Engineer: The target is a protein from Methylococcaceae that contains a tyrosine-specific protein phosphatase domain. Its sequence is MTYQQKDKLFISSLPSLIELERLNKIRGVNSLVNVAGVDIKEIYTESQLLGFTILQYDFADVFTHGNSITDFSKEEKIYVNLYETVSEIEHRIAFANAVKGLKQLLENGQPTLIFCHRGLSRSPLVAASALNFIHDESLTQTIERIHSIQPSAQFTDVGISALLWCRNQLG

The starting design is an 82-residue minibinder: MDEAELEKVRAFARRHGGEVELRNGAAWFPAPARVIERNPEVRYVAIRKVDDKFLIVYLSEDRHVLQFEVADSLDEALARLD

Co-folded model of the target and the binder:
């Protein structure tokens, strides 16, 4: 089965109504993955959301601190344990479920917007985790792919730890 | 960590004025004064056994990761914190 074209995944901060309508009408987005920790129904009316498949996941944003990483070849077990050490189990489950949900949408060919509050941490990380799984590529390749979609995405050692943890859990 | 290893960490934490809390599979305790002296942002340390090694995580007051290290033994891990 052929995977989606590059125009199947979009990453942003909380979209304005105008931005959401443009993505739907012009780019064909019909699926939303909300990882901002705010219920989408507090932002939009039911009529404004009509026609979208909507997945929502709530997990703490522990990924904004730590050091930026350019070398991802460190011992995988150490990295996996880093995320487990600093995150609660229910948040890890929600994160893993977000990755699975996005992966399924993309594998089904659904043009999808994933967003969090600022579009810098949670949504790029979930997207990176899903794409790394889908393409079975190096972390460097995945990070480059995400930066072509969202150039401002920030990846820290804790974020990469969560990605590796997720690969290990879903593998 | 086995019970002997965990009790060693508890004894270490008590010597430095803190108590161990078991959280997320790790022994968490307030950072010793010397650790804070080296990095004033550190407030907590978490120690976790990974196979035959020990992961040491340095955490802020908000429990965010600032740094981590790996030691080959528990005695070495605790020596770095003392």

Where does it sit?

Analyst: Against a helical stretch of the target that includes Ile78, Asn81, Leu82 and Thr85, and against nearby loops. Every structure and effect on binding we discuss is computed, not measured.

Engineer: On binder strand 5, Phe68 rests against target Tyr79 and Leu82. What does F68L do?

Analyst: The variant ranks far lower than the starting design, our baseline. It has no reliable predicted placement, so contacts cannot explain the drop.

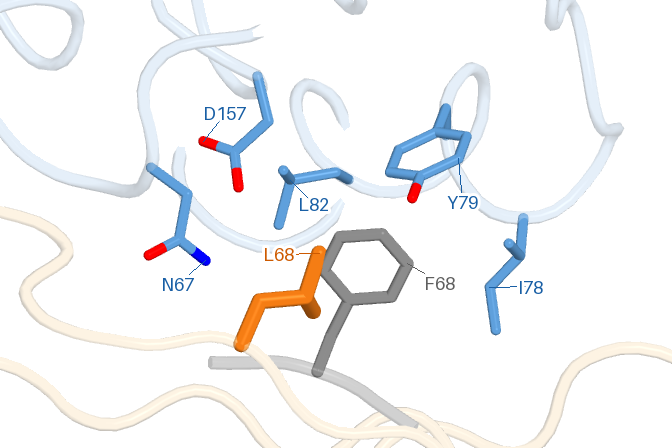
F68L near target Tyr79 and Leu82, with the old side chain gray, the new one orange and target residues blue. These views use one predicted model apiece and draw its polar contacts as dashes; the description keeps to bonds found in a majority of the models.

Engineer: And F68E, replacing that same ring with an acid?

Analyst: Its rank is about level, and Phe68 stays. Glu68 lies near the like charge of target Asp157, which leaves unexplained why glutamate is tolerated when leucine is not.

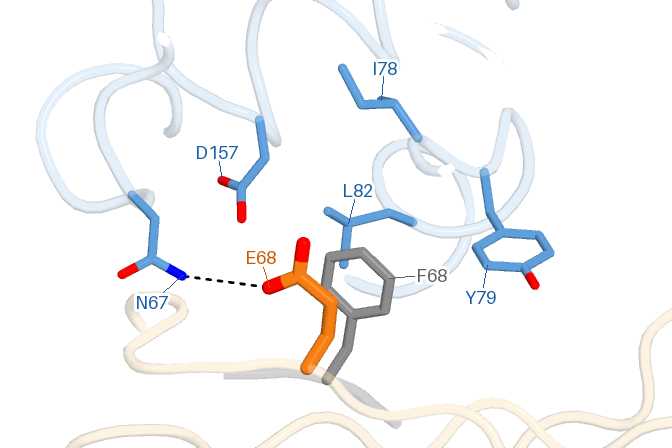
F68E with target Tyr79, Leu82 and Asp157.

Engineer: Val65, in a binder loop, touches target Leu82, Val86 and Val158. How about V65Y?

Analyst: That ranks far higher and becomes the baseline. Tyr65 keeps those contacts, reaches target His65 and Asp157, and hydrogen-bonds to the aspartate. The ring probably covers more of the nonpolar patch while its hydroxyl meets the polar rim. Elsewhere, hydrogen bonds appear from binder Asn24 to target Glu88 and from binder Arg48 to target Thr85.

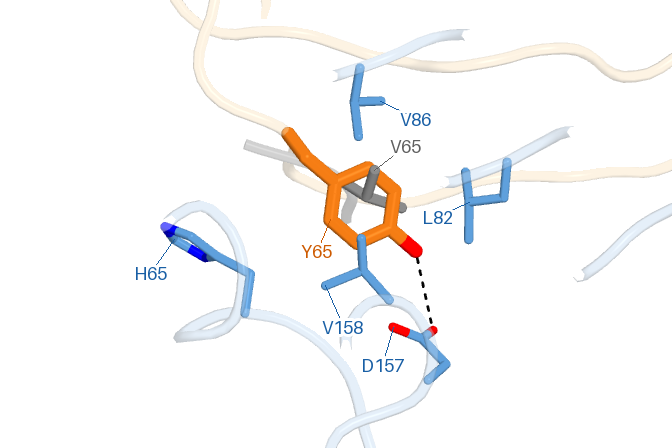
V65Y among target His65, Leu82, Val86, Asp157 and Val158.

Engineer: What if Y65R puts a positive charge where that tyrosine meets target Asp157?

Analyst: It ranks far lower, and no dependable binding arrangement emerges. Arginine could in principle pair with the aspartate, but its charge may be poorly suited to the nonpolar residues alongside.

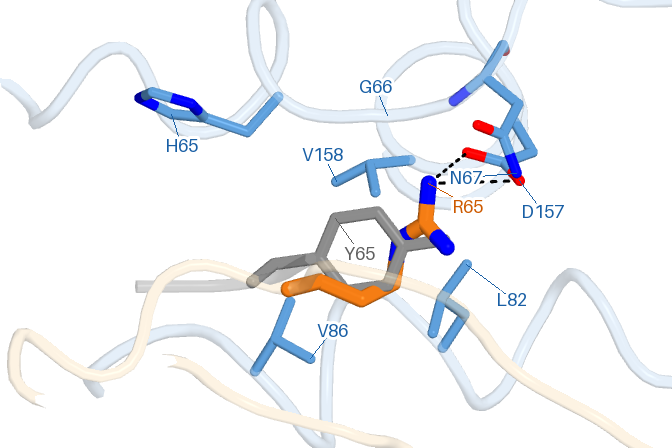
Y65R with target Leu82, Val86, Asp157 and Val158.

Engineer: Arg48, on binder strand 3, hydrogen-bonds to target Asn81 and Thr85 and forms a salt bridge with Glu84. What comes of R48T?

Analyst: A far lower rank. Thr48 only grazes target Asn81 and Thr85, and binder Asn24 loses its bond to target Glu88. Threonine seems too short to sustain the polar network that arginine spans.

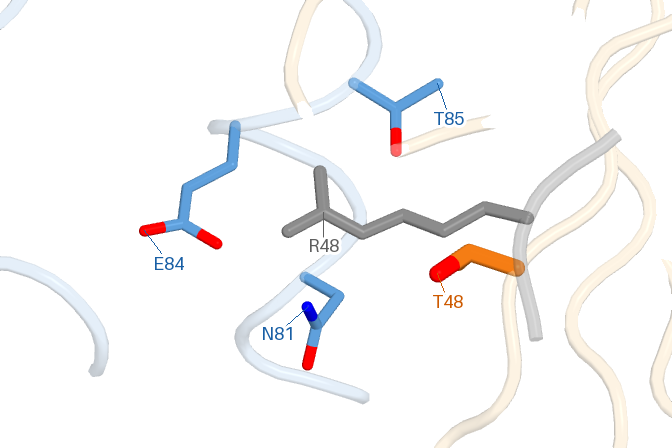
R48T beside target Asn81, Glu84 and Thr85.

Engineer: Ala26, on binder strand 2, just brushes target Thr85. How does A26I fare?

Analyst: This variant ranks far lower. Ile26 sits against Thr85, but binder Asn24 loses its packing there and its hydrogen bonds to the target backbone at Thr85 and Ser87. The added bulk may displace the neighboring binder loop.

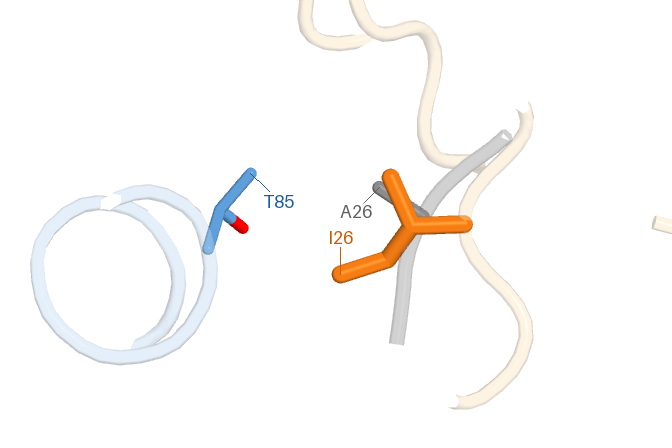
A26I next to target Thr85.

Engineer: Asp51, in a binder loop, lies against target Lys77 and forms a salt bridge with it. What about D51W?

Analyst: It ranks far lower than the baseline. Trp51 still touches the lysine, but the salt bridge is gone, as is the bond from binder Asn24 to target Glu88. Packing alone apparently cannot replace the charge pairing.

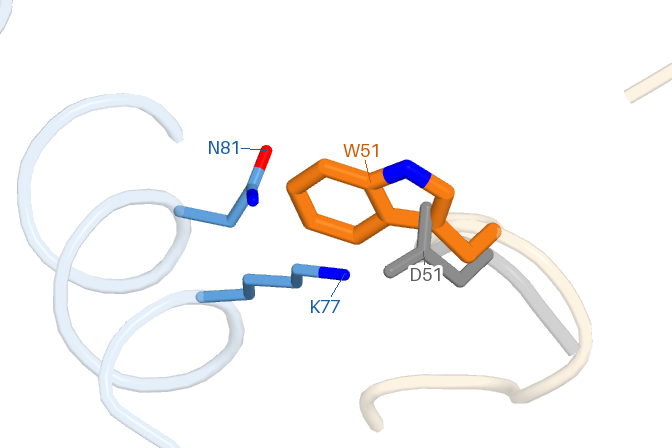
D51W with target Lys77 and Asn81.

Engineer: The binder's loop residue His64 has no consistent target contact in the current baseline. What does H64Q do?

Analyst: It ranks higher, so the baseline now carries V65Y and H64Q. Gln64 only skims target Asp61, but binder Leu66 gains packing against target His65 and a backbone-to-backbone hydrogen bond with target Gly66. The benefit may be indirect, with glutamine letting the adjacent backbone settle against the target loop.

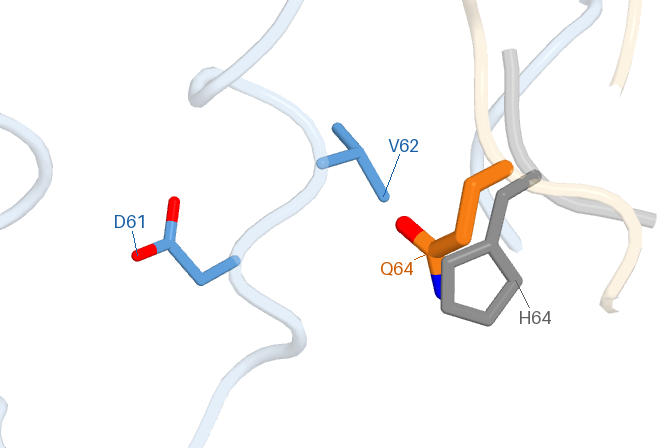
H64Q near target Asp61 and Val62.

Engineer: Binder Tyr65 now touches target Gly66 as well as its earlier partners. How does Y65R do in this setting?

Analyst: Again the rank is far lower, with no trustworthy placement. The neighboring glutamine does not appear to make arginine acceptable.

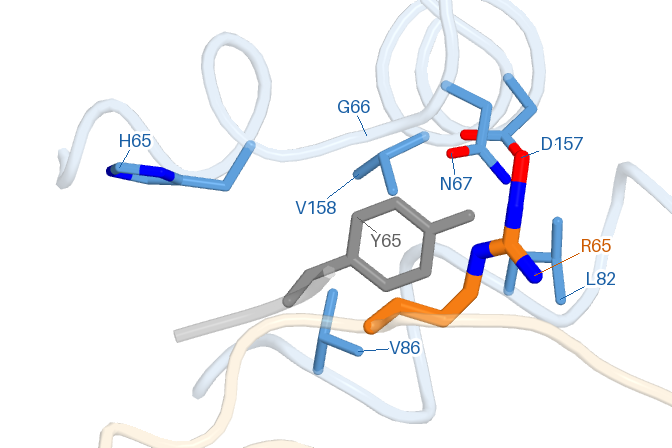
Y65R with target His65, Gly66, Leu82 and Asp157.

Engineer: And Y65L, offering those same partners a purely nonpolar side chain?

Analyst: That ranks far lower. Leu65 retains only target Leu82 and Val158, and binder Leu66 loses its contacts with target His65 and Gly66. Hydrophobicity alone seems insufficient, and tyrosine's reach and hydroxyl probably help hold this region together.

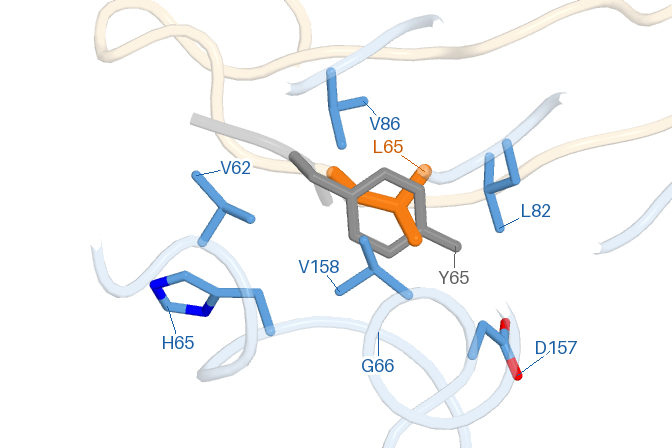
Y65L among target His65, Gly66, Leu82, Asp157 and Val158.

Engineer: Back at binder Ala26, with its light touch on target Thr85, what happens with A26Q?

Analyst: The variant ranks far lower. Gln26 packs against Thr85 and hydrogen-bonds to it, but binder Asn24 loses its packing and Arg48 its hydrogen bond with that threonine. Binder Leu55 also leaves target Leu82. The new bond likely costs more in disturbed neighbors than it adds.

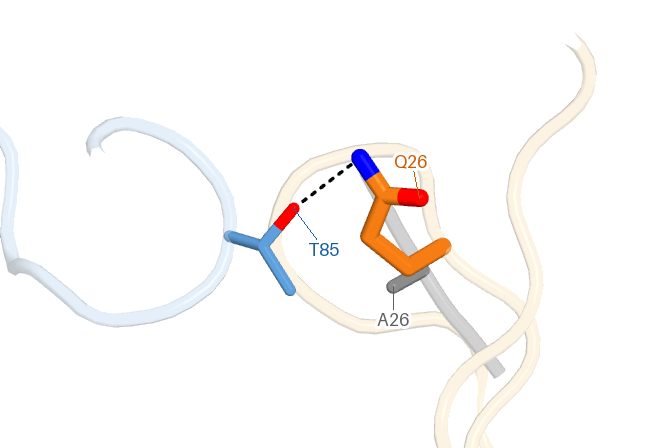
A26Q beside target Thr85.

Engineer: Leu55, on binder strand 4, nestles against target Asn81 and Leu82. What is the result of L55Q?

Analyst: Compared with the baseline, it ranks far lower. Gln55 keeps only Leu82. Binder Arg48 loses its hydrogen bond to target Asn81, and binder Val50 comes away from target Lys77 and Ile78. A polar amide may unsettle a cluster that leucine supports.

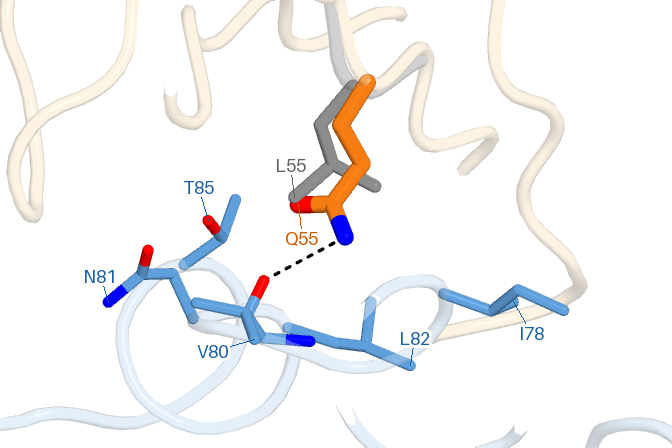
L55Q with target Ile78, Asn81 and Leu82.

Engineer: What about A26D, placing a short acid where the binder's alanine grazes target Thr85?

Analyst: It ranks far lower. Asp26 touches Thr85 and hydrogen-bonds to it, while binder Asn24 loses its packing and backbone bond there, and binder Leu55 loses target Leu82. Nonpolar, neutral polar and acidic replacements all rank lower, which points to size as the likely problem.

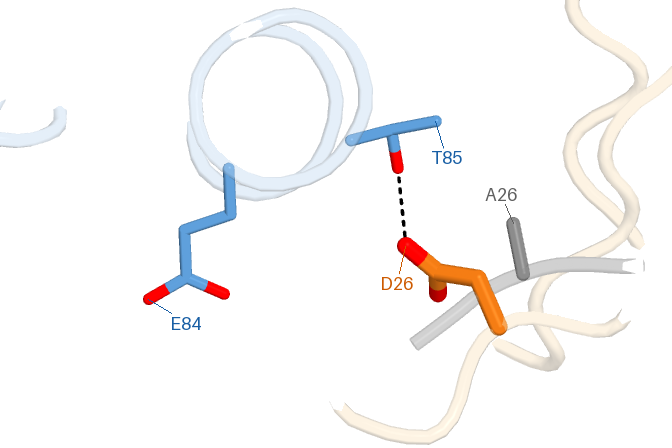
A26D near target Glu84 and Thr85.

Engineer: Ala46, on binder strand 3, also makes only faint contact with target Thr85. How does A46M compare?

Analyst: Its rank is lower, though the drop is smaller than those at binder position 26. Met46 lies against Thr85, but the salt bridge from binder Arg23 to target Glu88 disappears. So does the packing of binder Arg48 against target Asn81 and of binder Val57 against target Leu82. The longer side chain may wedge the surfaces apart.

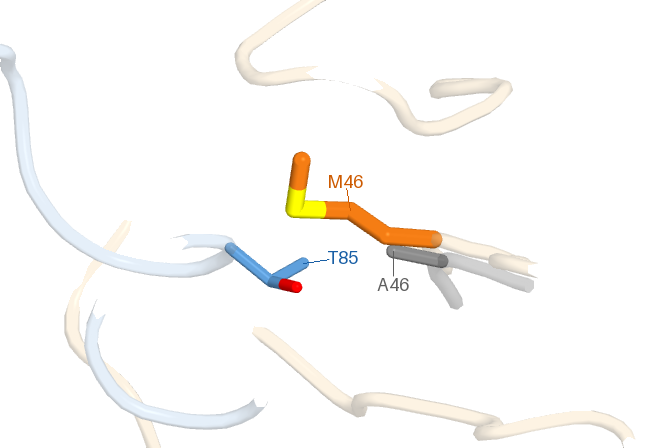
A46M next to target Thr85.

Engineer: And L55H, putting a ring where the binder's leucine meets target Asn81 and Leu82?

Analyst: That change ranks far lower. His55 touches target Ile78 instead, and binder Arg48 and Val50 lose the same contacts as with glutamine. Both replacements suggest that this spot depends on leucine's shape and nonpolar character.

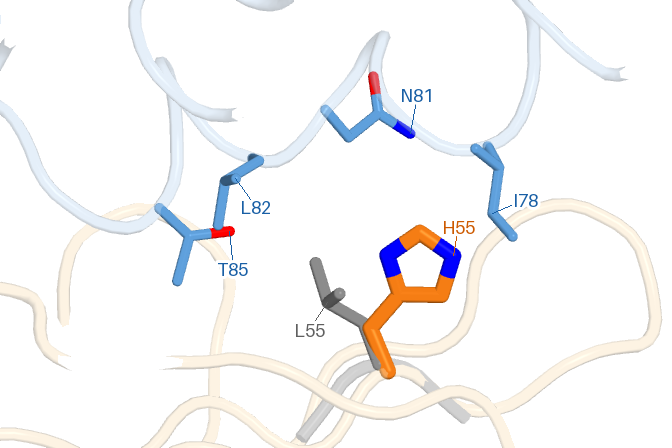
L55H with target Ile78, Asn81, Leu82 and Thr85.

Engineer: Which design is best overall?

Analyst: The one carrying V65Y and H64Q, which ranks far higher than the start and has a confidently predicted interface. Its sequence is MDEAELEKVRAFARRHGGEVELRNGAAWFPAPARVIERNPEVRYVAIRKVDDKFLIVYLSEDRQYLQFEVADSLDEALARLD

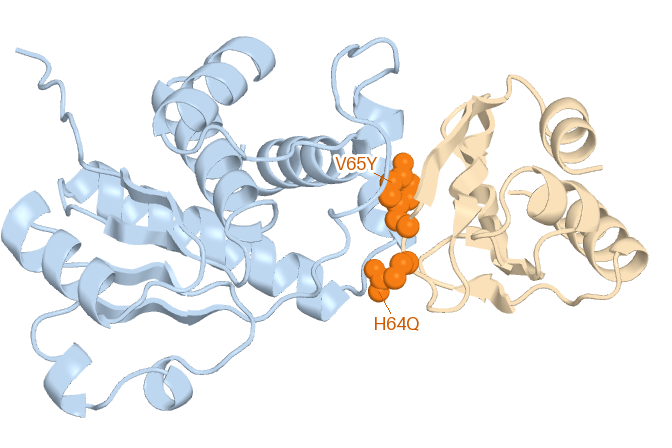
The whole final complex, with the target pale blue, the binder pale orange and the side chains changed by H64Q and V65Y as orange spheres.

Engineer: So what does this target want from a binder?

Analyst: The predictions favor tyrosine at binder position 65, covering target Leu82, Val86 and Val158 while bonding to Asp157. Beside it they favor Gln64, with binder Leu66 pairing its backbone with target Gly66.

Nonpolar binder residues Val50, Leu55, Val57, Phe68 and Val70 cover the target helix around Ile78 and Leu82. Binder position 68 is the least clear, tolerating glutamate but not leucine. Around this core, the predictions favor polar partners: binder Arg48 for target Asn81, Glu84 and Thr85, and binder Asp51 for target Lys77. Binder Arg23 and Asn24 engage the target around Glu88, though no variant tests them directly.

On the binder, the predictions argue against arginine or leucine at 65, polar replacements at 55, giving up the salt bridges at 48 and 51, and enlarging Ala26 or Ala46. Facing target Thr85, those small side chains appear to leave room for their neighbors to make contact.